# A minibinder on the strands of a secreted Streptomyces protein

The surface covered by this binder was a stretch of β-strands and adjoining loops on a secreted protein from Streptomyces. It mixed aromatic and aliphatic side chains with charged ones, and offered a run of backbone on which another strand could pair.

Target sequence: MNNKLKSSFAASVMTLGLLGATATDAQAAAKIKEMRIGGGCYAEVQISNDNTAGRIRASFAAWCKRGSSLSITPSLAMWRDGRQLFLKAPFGAETIDYNHAISWREFKANKRGKQCYQAFFMVFIHGPGDYVTKSMKTSCINV

Starting binder, 90 residues: MLELEINVFLNGEEVVKGVKYVIPTKPLKTLEDYEIITVKFKVKDKDGNEYTAIVDILVYLDKNGERQYAMFIFIEGNVDYELEVILKPL

In silico complex, binder last:
């Protein structure tokens, strides 16, 4: 159930992540992190559980404010108790701008017992000159 | 030999300020050849917290036979963070 997501679904994912982080005692567990990835462009990474399906979800979104663009190659990973479960680059090099946001999500079955799950986002930023990589990792959800 | 200048920012703070490394490399002969070089940095933020950052540098040839670099970067342990690494071949 891996989806390539364009701008409208990315907005939905970001909204759900914010609500899950701030407002609802019905949210079993979710952690998010957001960073500026260059100019007026941003990325968000989220780790969450899907209790009804017994799955852990990792997801990212990347977008730009009006008037900004950036060429990137994004990657998403999930970690469980300090071990990487996967590292995926679902896109090649993408130019994102106000009208072209990208997002992705991956799932893994929740292991029996209580585990620390984290999402990790890494981006290669394409441009002349130096080689630049930015990454972020969420706090644990313990499920 | 590969001479690199590496800058690292942890949570927006520069924790490695243009440190130079000289790394032995092997000749790359074909597009299938590559080398992975791991550099570990022990860094301290302004609050005195210590971290180990790991930078895996993939060195390979592009379609034109020119040497290129890709980096995979992370901090050891169950900490959350933002990390930026800038690599400048010298």
């Amino acid at each position: 159930m891996n989806n390539k997501l364009k701008s409208s679904f990315a907005a939905s994912v970001m909204t759900l992540g914010l609500l899950g982080a701030t407002a609802t005692d019905a949210q079993a567990a979710a952690k998010i992190k957001e960073m500026r990835i260059g100019g007026g462009c941003y990325a968000e990474v989220q780790i969450s559980n899907d209790n009804t399906a017994g799955r852990i979800r990792a997801s990212f979104a990347a977008w730009c404010k009006r008037g900004s663009s950036l060429s990137i190659t994004p990657s998403l990973a999930m970690w469980r108790d300090g071990r990487q479960l996967f590292l995926k680059a679902p896109f090649g090099a993408e130019t994102i701008d106000y009208n072209h946001a990208i997002s992705w999500r991956e799932f893994k079955a929740n292991k029996r017992g209580k585990q620390c799950y984290q999402a990790f986002f890494m981006v290669f930023i394409h441009g002349p000159g130096d080689y630049v990589t930015k990454s972020m990792k969420t706090s644990c959800i313990n499920v | 030999m590969l001479e690199l200048e590496i800058n690292v920012f942890l949570n927006g703070e520069e924790v490695v300020k243009g440190v130079k490394y000289v790394i032995p490399t092997k000749p790359l002969k074909t597009l299938e050849d590559y080398e992975i070089i791991t550099v570990k940095f022990k860094v301290k933020d302004k609050d005195g917290n210590e971290y180990t950052a790991i930078v895996d540098i993939l060195v390979y040839l592009d379609k034109n036979g020119e040497r290129q670099y890709a980096m995979f970067i992370f901090i050891e342990g169950n900490v959350d963070y933002e990390l930026e690494v800038i690599l400048k071949p010298l």

In the starting model, the binder's sixth strand paired with target residues Y131 to K137 through backbone hydrogen bonds. Its fifth strand lay against the same segment, and the loop between them reached target K33. All structures and outcomes here reflect a prediction model's picture of the interface, and none came from a laboratory. Each design was made from, and compared with, the best one up to that point, called the baseline.

## I73→Y

Binder I73, in the fifth strand, rested against target T133, K134 and S135, with a backbone hydrogen bond to S135. The tyrosine variant was predicted to bind far less tightly than the baseline. It could not be placed on the target with confidence. Isoleucine is compact and suits strands, and a long phenolic ring may have found no room so close to the target.

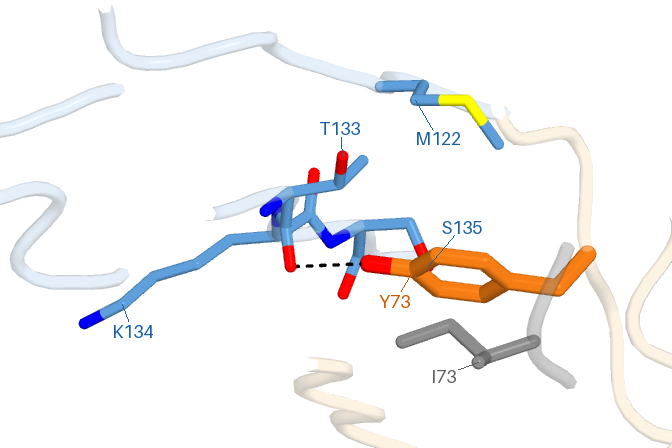
I73→Y is shown with target M122, T133, K134 and S135, with the old side chain gray, the new one orange and target residues blue, as in all close-ups. Each close-up shows one of several predicted models, with close polar atoms joined by dashes; only those that persist from model to model count as bonds in the text.

## R67→H + V79→A + V85→R

Binder R67 only grazed target Y131, and V79 brushed target Q118 and K137, while V85 paired its backbone with target T133. Predicted affinity fell sharply, and no reliable binding position emerged. A long, charged arginine within the pairing strand was a plausible cause, but the mutations were not tested separately.

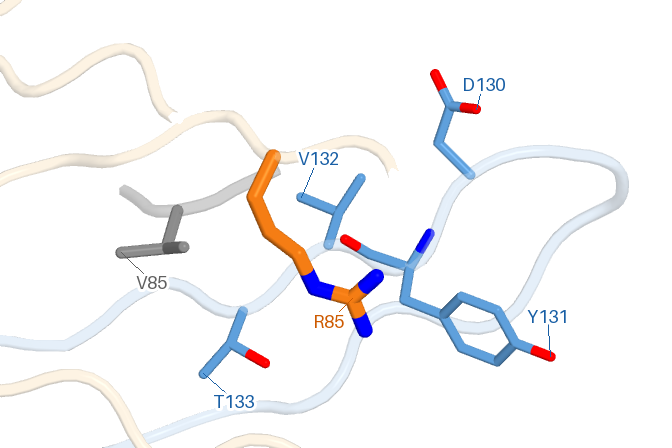
V85→R is shown with target D130 to T133, the variant laid onto the earlier design's pose.

## Y81→W + L83→Q + P89→W

These positions spanned the binder's sixth strand. Y81 lay against target F120, M136 and K137 and paired with the K137 backbone, L83 paired with target S135, and P89 touched target Y131. The variant's modelled binding underperformed the baseline by a wide margin, and its placement was uncertain. The bulky tryptophans or the polar glutamine could each have disturbed the strand.

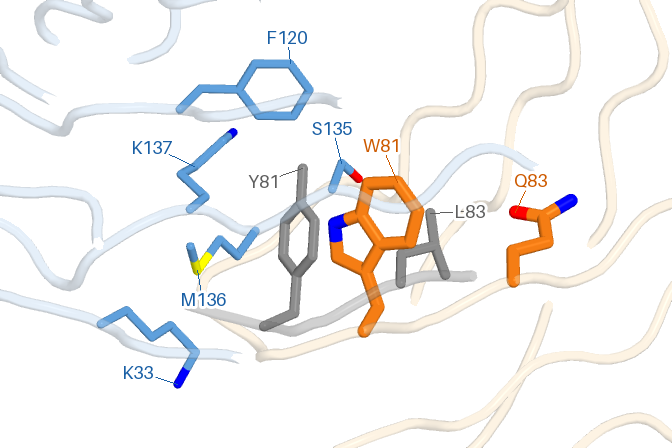
Y81→W and L83→Q are shown with target K33, F120 and S135 to K137, the variant laid onto the earlier design's pose.

## R67→K + M71→F + F72→N

In the binder's fifth strand, R67 skimmed target Y131, M71 covered target Y131 to T133, and F72 met target L87 and M122. This variant was predicted to bind far more tightly and became the baseline.

K67 made no lasting contact, F71 kept only target Y131, and N72 kept only target L87. Binder Q68 and Y69 released target Y131, and I73 left T133. Further along, however, binder I75 gained a backbone hydrogen bond to target K137, and binder N78 gained one to target Q118 while settling against C116. The smaller residue at 72 may have let the binder reseat toward this loop, though no single mutation could be credited.

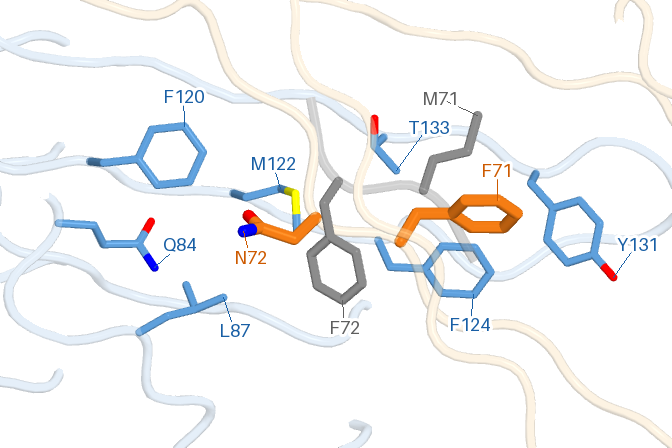
M71→F and F72→N are shown with target residues including L87, M122, Y131 and T133.

## Y81→H

Binder Y81 now lay against target F120 and K137 and still paired with the K137 backbone. Predicted affinity dropped steeply. Histidine kept both interactions with K137 but no longer reached F120, and new contacts elsewhere did not compensate. The smaller, more polar ring probably filled this site less well.

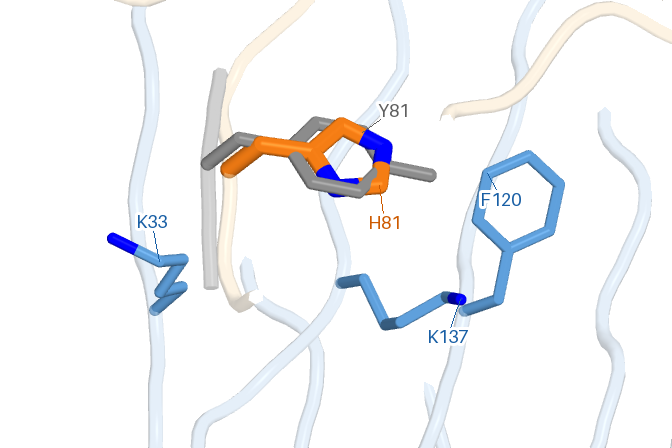
Y81→H is shown with target K33, F120 and K137, the old binder laid onto the new pose.

## N72→K

Binder N72 touched target L87. With lysine there, computed binding underperformed the baseline, which was retained. K72 kept that contact, reached target M122 and hydrogen-bonded to target Q84. The cost of confining a flexible, charged chain beside nonpolar residues may have outweighed these additions.

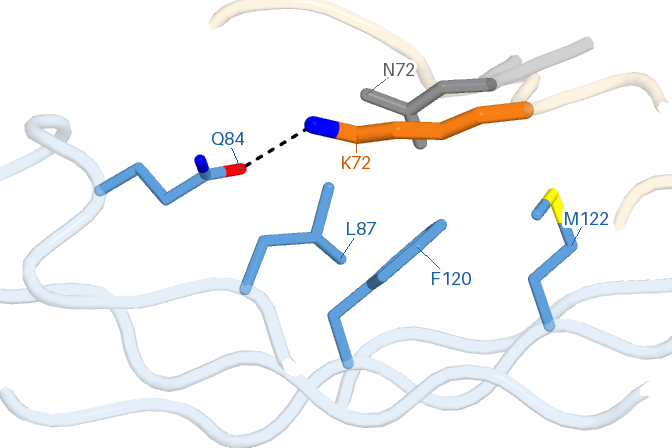
N72→K is shown with target Q84, L87, F120 and M122.

## D80→E

Binder D80, in the loop before the sixth strand, formed a salt bridge with target K33 and touched T138 and S139. The glutamate variant was predicted to bind more tightly and was carried forward. E80 preserved these interactions and also lay against the K33 side chain, as did binder E82. The extra methylene probably let the acid meet the lysine more comfortably while adding nonpolar contact.

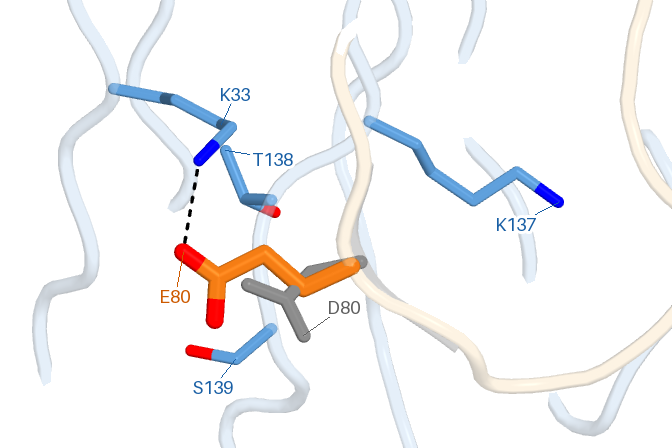
D80→E is shown with target K33, K137, T138 and S139.

## E3→R

Binder E3, in the first strand, had no persistent contact with the target. Predicted affinity stayed about the same, and the baseline kept glutamate. Arginine made no contact either, so the charge reversal was presumably too remote to matter.

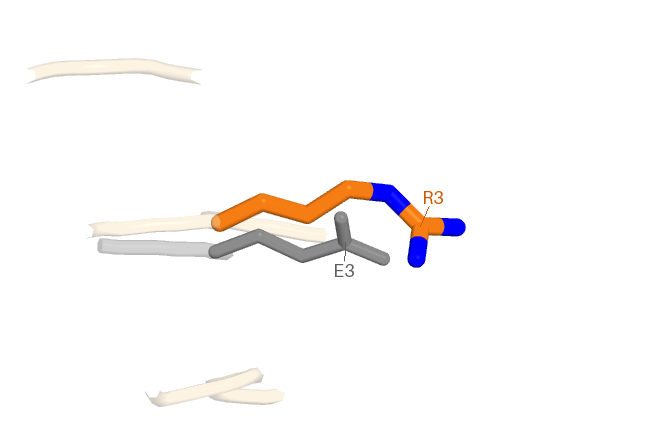
E3→R is shown, with no target residue close enough to be drawn.

## N78→L + V79→Q + E82→F

Binder N78 hydrogen-bonded to the backbone of target G82 and touched C116 and C140. Both N78 and V79 made backbone hydrogen bonds to target Q118, and binder E82 lay on target K33 and M35. The variant's modelled binding fell far short of the baseline.

Q79 kept its bond and F82 added target M136, but L78 lost hold of the target, and binder I75 and G77 lost their bonds to target K137. Leucine cannot replace an amide's hydrogen bond, so the loop may have come unanchored. Removing an acid beside target K33 could also have contributed.

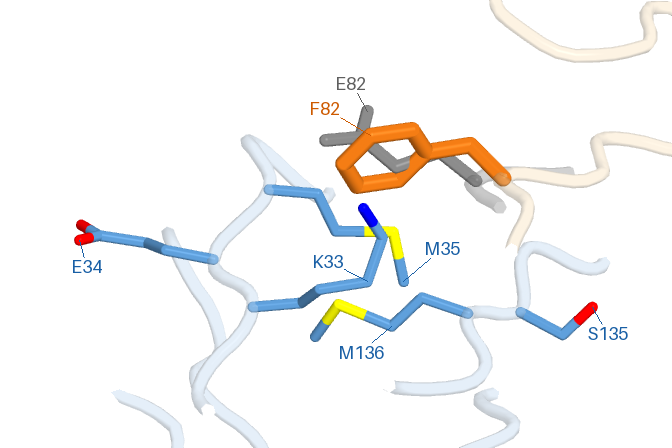
E82→F is shown with target K33, E34, M35, S135 and M136.

## F74→N

Binder F74, in the fifth strand, sat against the aromatic target residues W79 and F120. The asparagine variant was predicted to bind much less tightly. N74 touched only W79, and binder N78 lost its backbone bond to target Q118. A small polar amide was probably a poor cover for this hydrophobic patch.

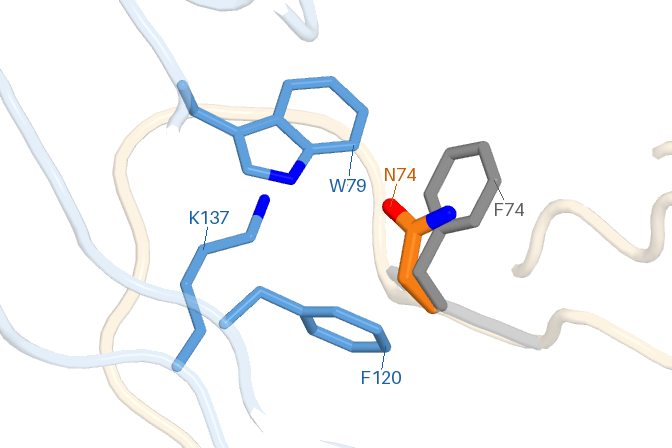
F74→N is shown with target W79, F120 and K137.

## N78→D + E80→D + Y81→F

Binder N78 engaged target G82, C116, Q118 and C140, and E80 met target K33, T138 and S139. In this baseline, binder Y81 contacted only target K137. Predicted affinity went down greatly.

D78 retained just the backbone bond to target Q118, consistent with aspartate having no side-chain NH to donate to G82. D80 kept the salt bridge but lost the close fit against K33, while F81 spread onto target F120, S135 and M136. This design alone could not apportion the loss.

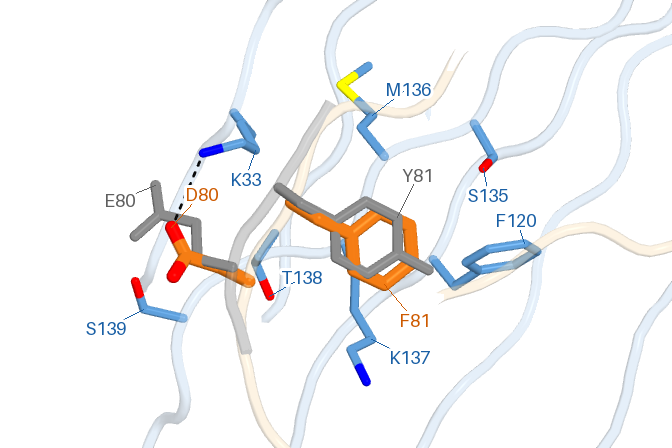
Y81→F and E80→D are shown with target K33, F120 and S135 to S139.

## F74→M

Methionine replaced the binder ring that rested on target W79 and F120. Computed binding greatly underperformed the baseline. M74 still touched both residues, so merely reaching them was not enough. A flexible chain probably could not reproduce the broad, rigid face of phenylalanine.

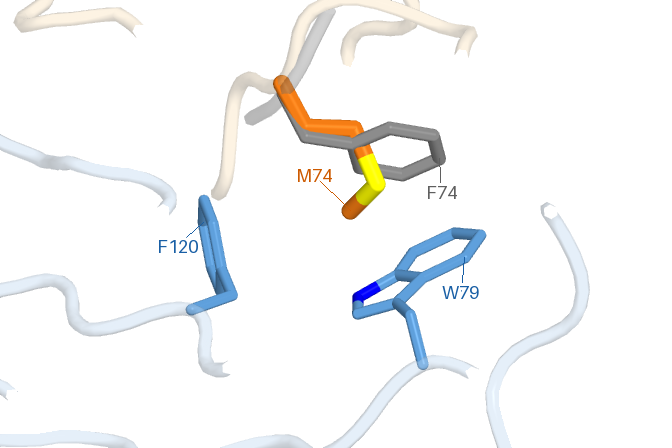
F74→M is shown with target W79 and F120.

## Y69→W + E80→D + V85→Q

Binder Y69 lay at the fringe of target Y131, E80 formed the salt bridge with target K33, and V85 paired with target T133. The variant was predicted to bind far less tightly, and the model found no dependable arrangement for the complex. Earlier designs with aspartate at 80 had been placed on the target, which cast more suspicion on the larger ring at 69 or the loss of strand-favoring valine at 85.

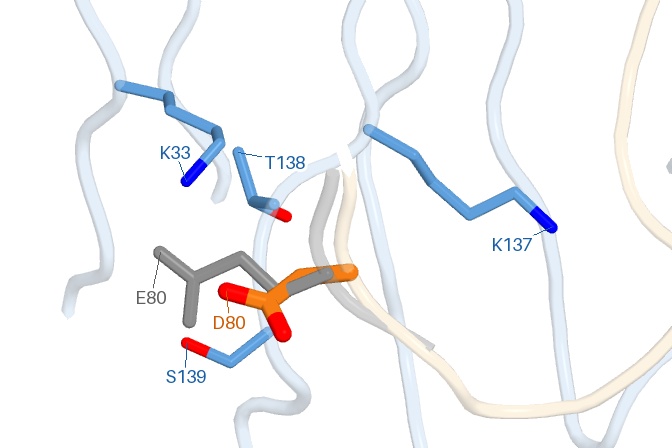
E80→D is shown with target K33, K137, T138 and S139.

## Y81→F

This mutation removed only the hydroxyl of binder Y81, which lay against target K137 and paired with its backbone. Predicted affinity declined sharply. F81 added target F120, S135 and M136, but binder I75 and V79 lost their backbone bonds to target K137 and Q118, and binder E82 left target K33. The more hydrophobic ring may have settled differently and displaced the loop. No hydrogen bond from the tyrosine hydroxyl was seen, so its role remained uncertain.

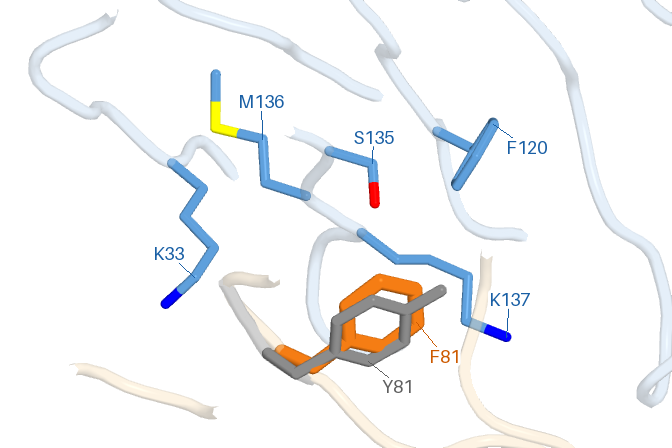
Y81→F is shown with target K33, F120, S135, M136 and K137.

## F74→L

Leucine took the place of binder F74 against target W79 and F120. The variant's modelled binding trailed the baseline by a large margin. L74 reached only W79, and binder I75 and N78 lost their backbone bonds to target K137 and Q118. Together with asparagine and methionine, this suggested that the site needed the size and flat shape of an aromatic ring as well as hydrophobicity.

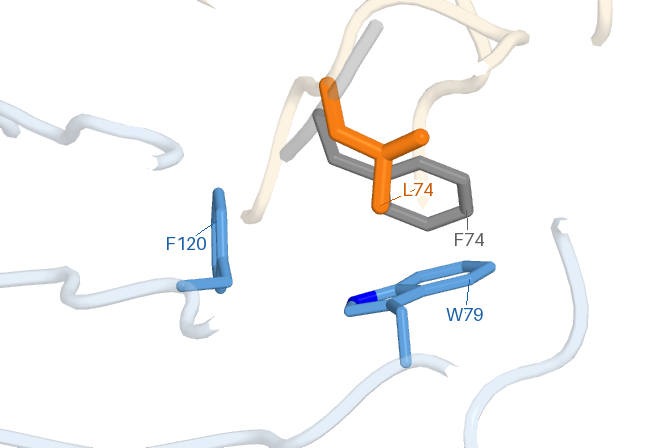
F74→L is shown with target W79 and F120.

## N7→S + F74→M + Y81→F

Binder N7 lay away from the interface, F74 covered target W79 and F120, and Y81 met target K137. This variant was predicted to bind much less tightly. S7 made no contact, M74 kept both aromatic partners, and F81 added target F120 and M136, but binder I75 and V79 lost their backbone bonds to the target. The mutations at 74 and 81 had each been costly alone and probably accounted for the result.

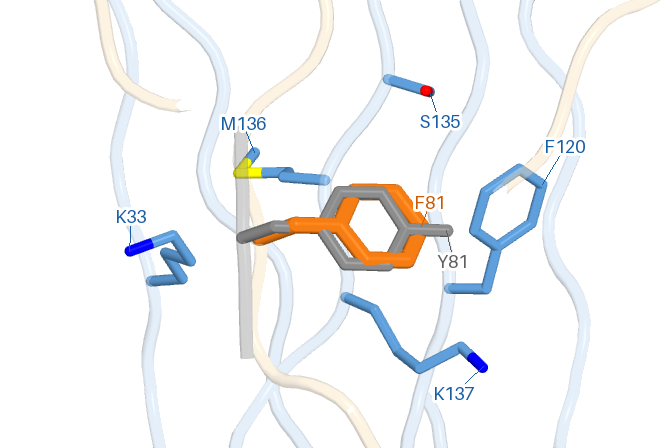
Y81→F is shown with target K33, F120, S135, M136 and K137.

## F71→M

Binder F71 touched only target Y131, and this mutation restored the starting residue. Predicted affinity went up, and the variant became the baseline. M71 reached target T133 as well as Y131, binder Q68 and Y69 regained target Y131, and binder N72 shifted from target L87 to M122. The pliable chain probably let the fifth strand lie closer. The earlier large gain therefore seemed to have come from R67→K, F72→N or both.

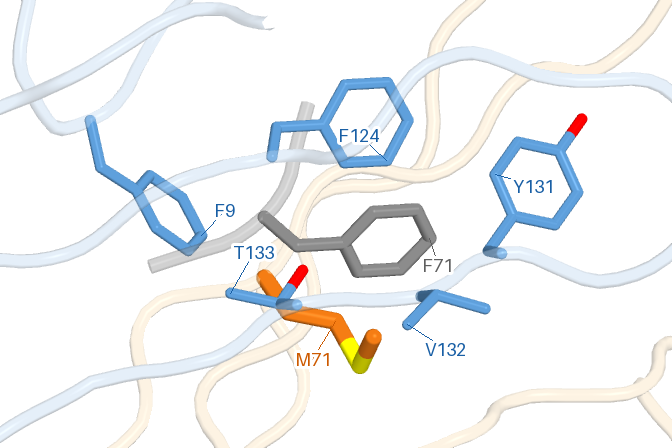
F71→M is shown with target F9, F124, Y131, V132 and T133.

## L87→I

Binder L87, in the sixth strand, paired with the backbone of target Y131 and also leaned against that residue. Computed binding underperformed the baseline by far. I87 kept the hydrogen bond but lost the packing, while binder M71 left target Y131 and T133, and I73 left T133. Moving the branch nearer the backbone probably spoiled the fit around the tyrosine.

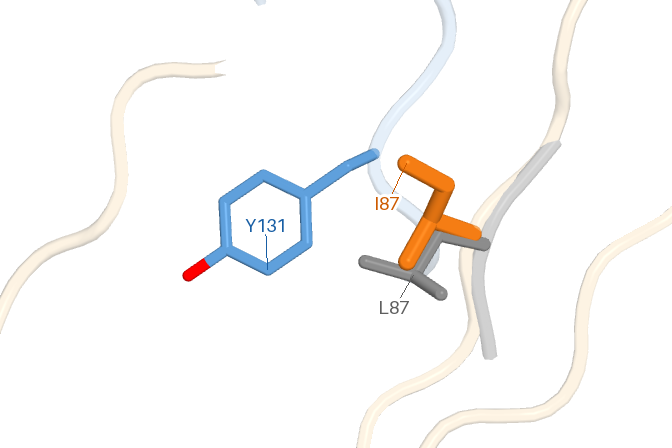
L87→I is shown with target Y131.

## K88→R

Binder K88 lay against target D130. The arginine variant was predicted to bind far less tightly. R88 still touched D130, but binder M71 lost target T133, and I73 lost target K134 and its backbone bond to S135. The local contacts did not explain why so conservative a mutation had this effect.

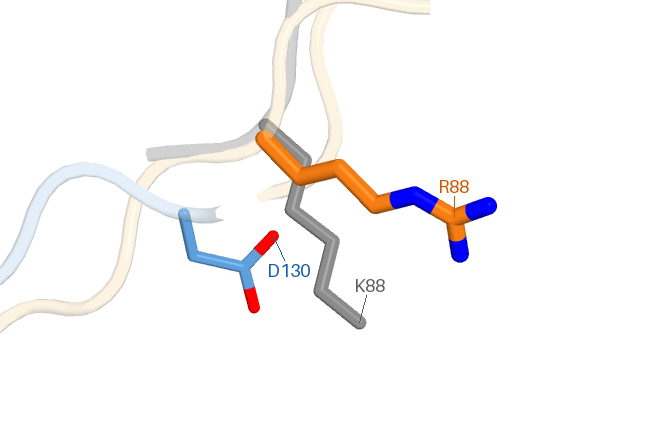
K88→R is shown with target D130.

## What the target asked of a binder

The best design was the baseline reached with F71→M, which differed from the start by R67→K + F72→N + D80→E. Its interface was modelled with confidence, and its predicted binding was far stronger than that of the starting binder.

Final binder: MLELEINVFLNGEEVVKGVKYVIPTKPLKTLEDYEIITVKFKVKDKDGNEYTAIVDILVYLDKNGEKQYAMNIFIEGNVEYELEVILKPL

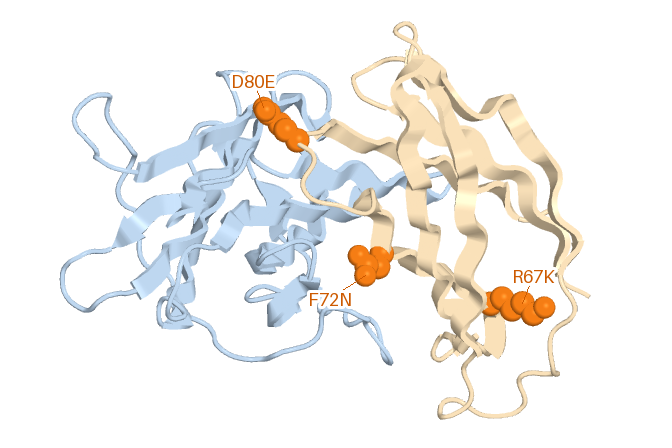
The final complex is shown with the target pale blue, the binder pale orange and the side chains that differ from the start as orange spheres.

The predictions favored a binder whose residues 81, 83, 85 and 87 paired backbone to backbone with target K137, S135, T133 and Y131. Around that frame, they favored phenylalanine at binder 74 over target W79 and F120, tyrosine at 81 beside target K137, and compact isoleucine at 73. Target Y131 was best served by flexible methionine at binder 71 and leucine at 87, with lysine at 88 next to target D130.

In the binder's loop, glutamate at 80 suited target K33 better than aspartate. Asparagine at 78 and valine at 85 also appeared worth keeping, although both were changed only in combinations. At 72, small, neutral asparagine was preferred to lysine.

The changes to avoid were a bulky ring at 73, a nonaromatic residue at 74, and even close substitutes at 81, 87 and 88. Added contacts were a poor guide to predicted affinity, since several designs gained them locally while losing the backbone hydrogen bonds that held the binder's loop region to target Q118 and K137.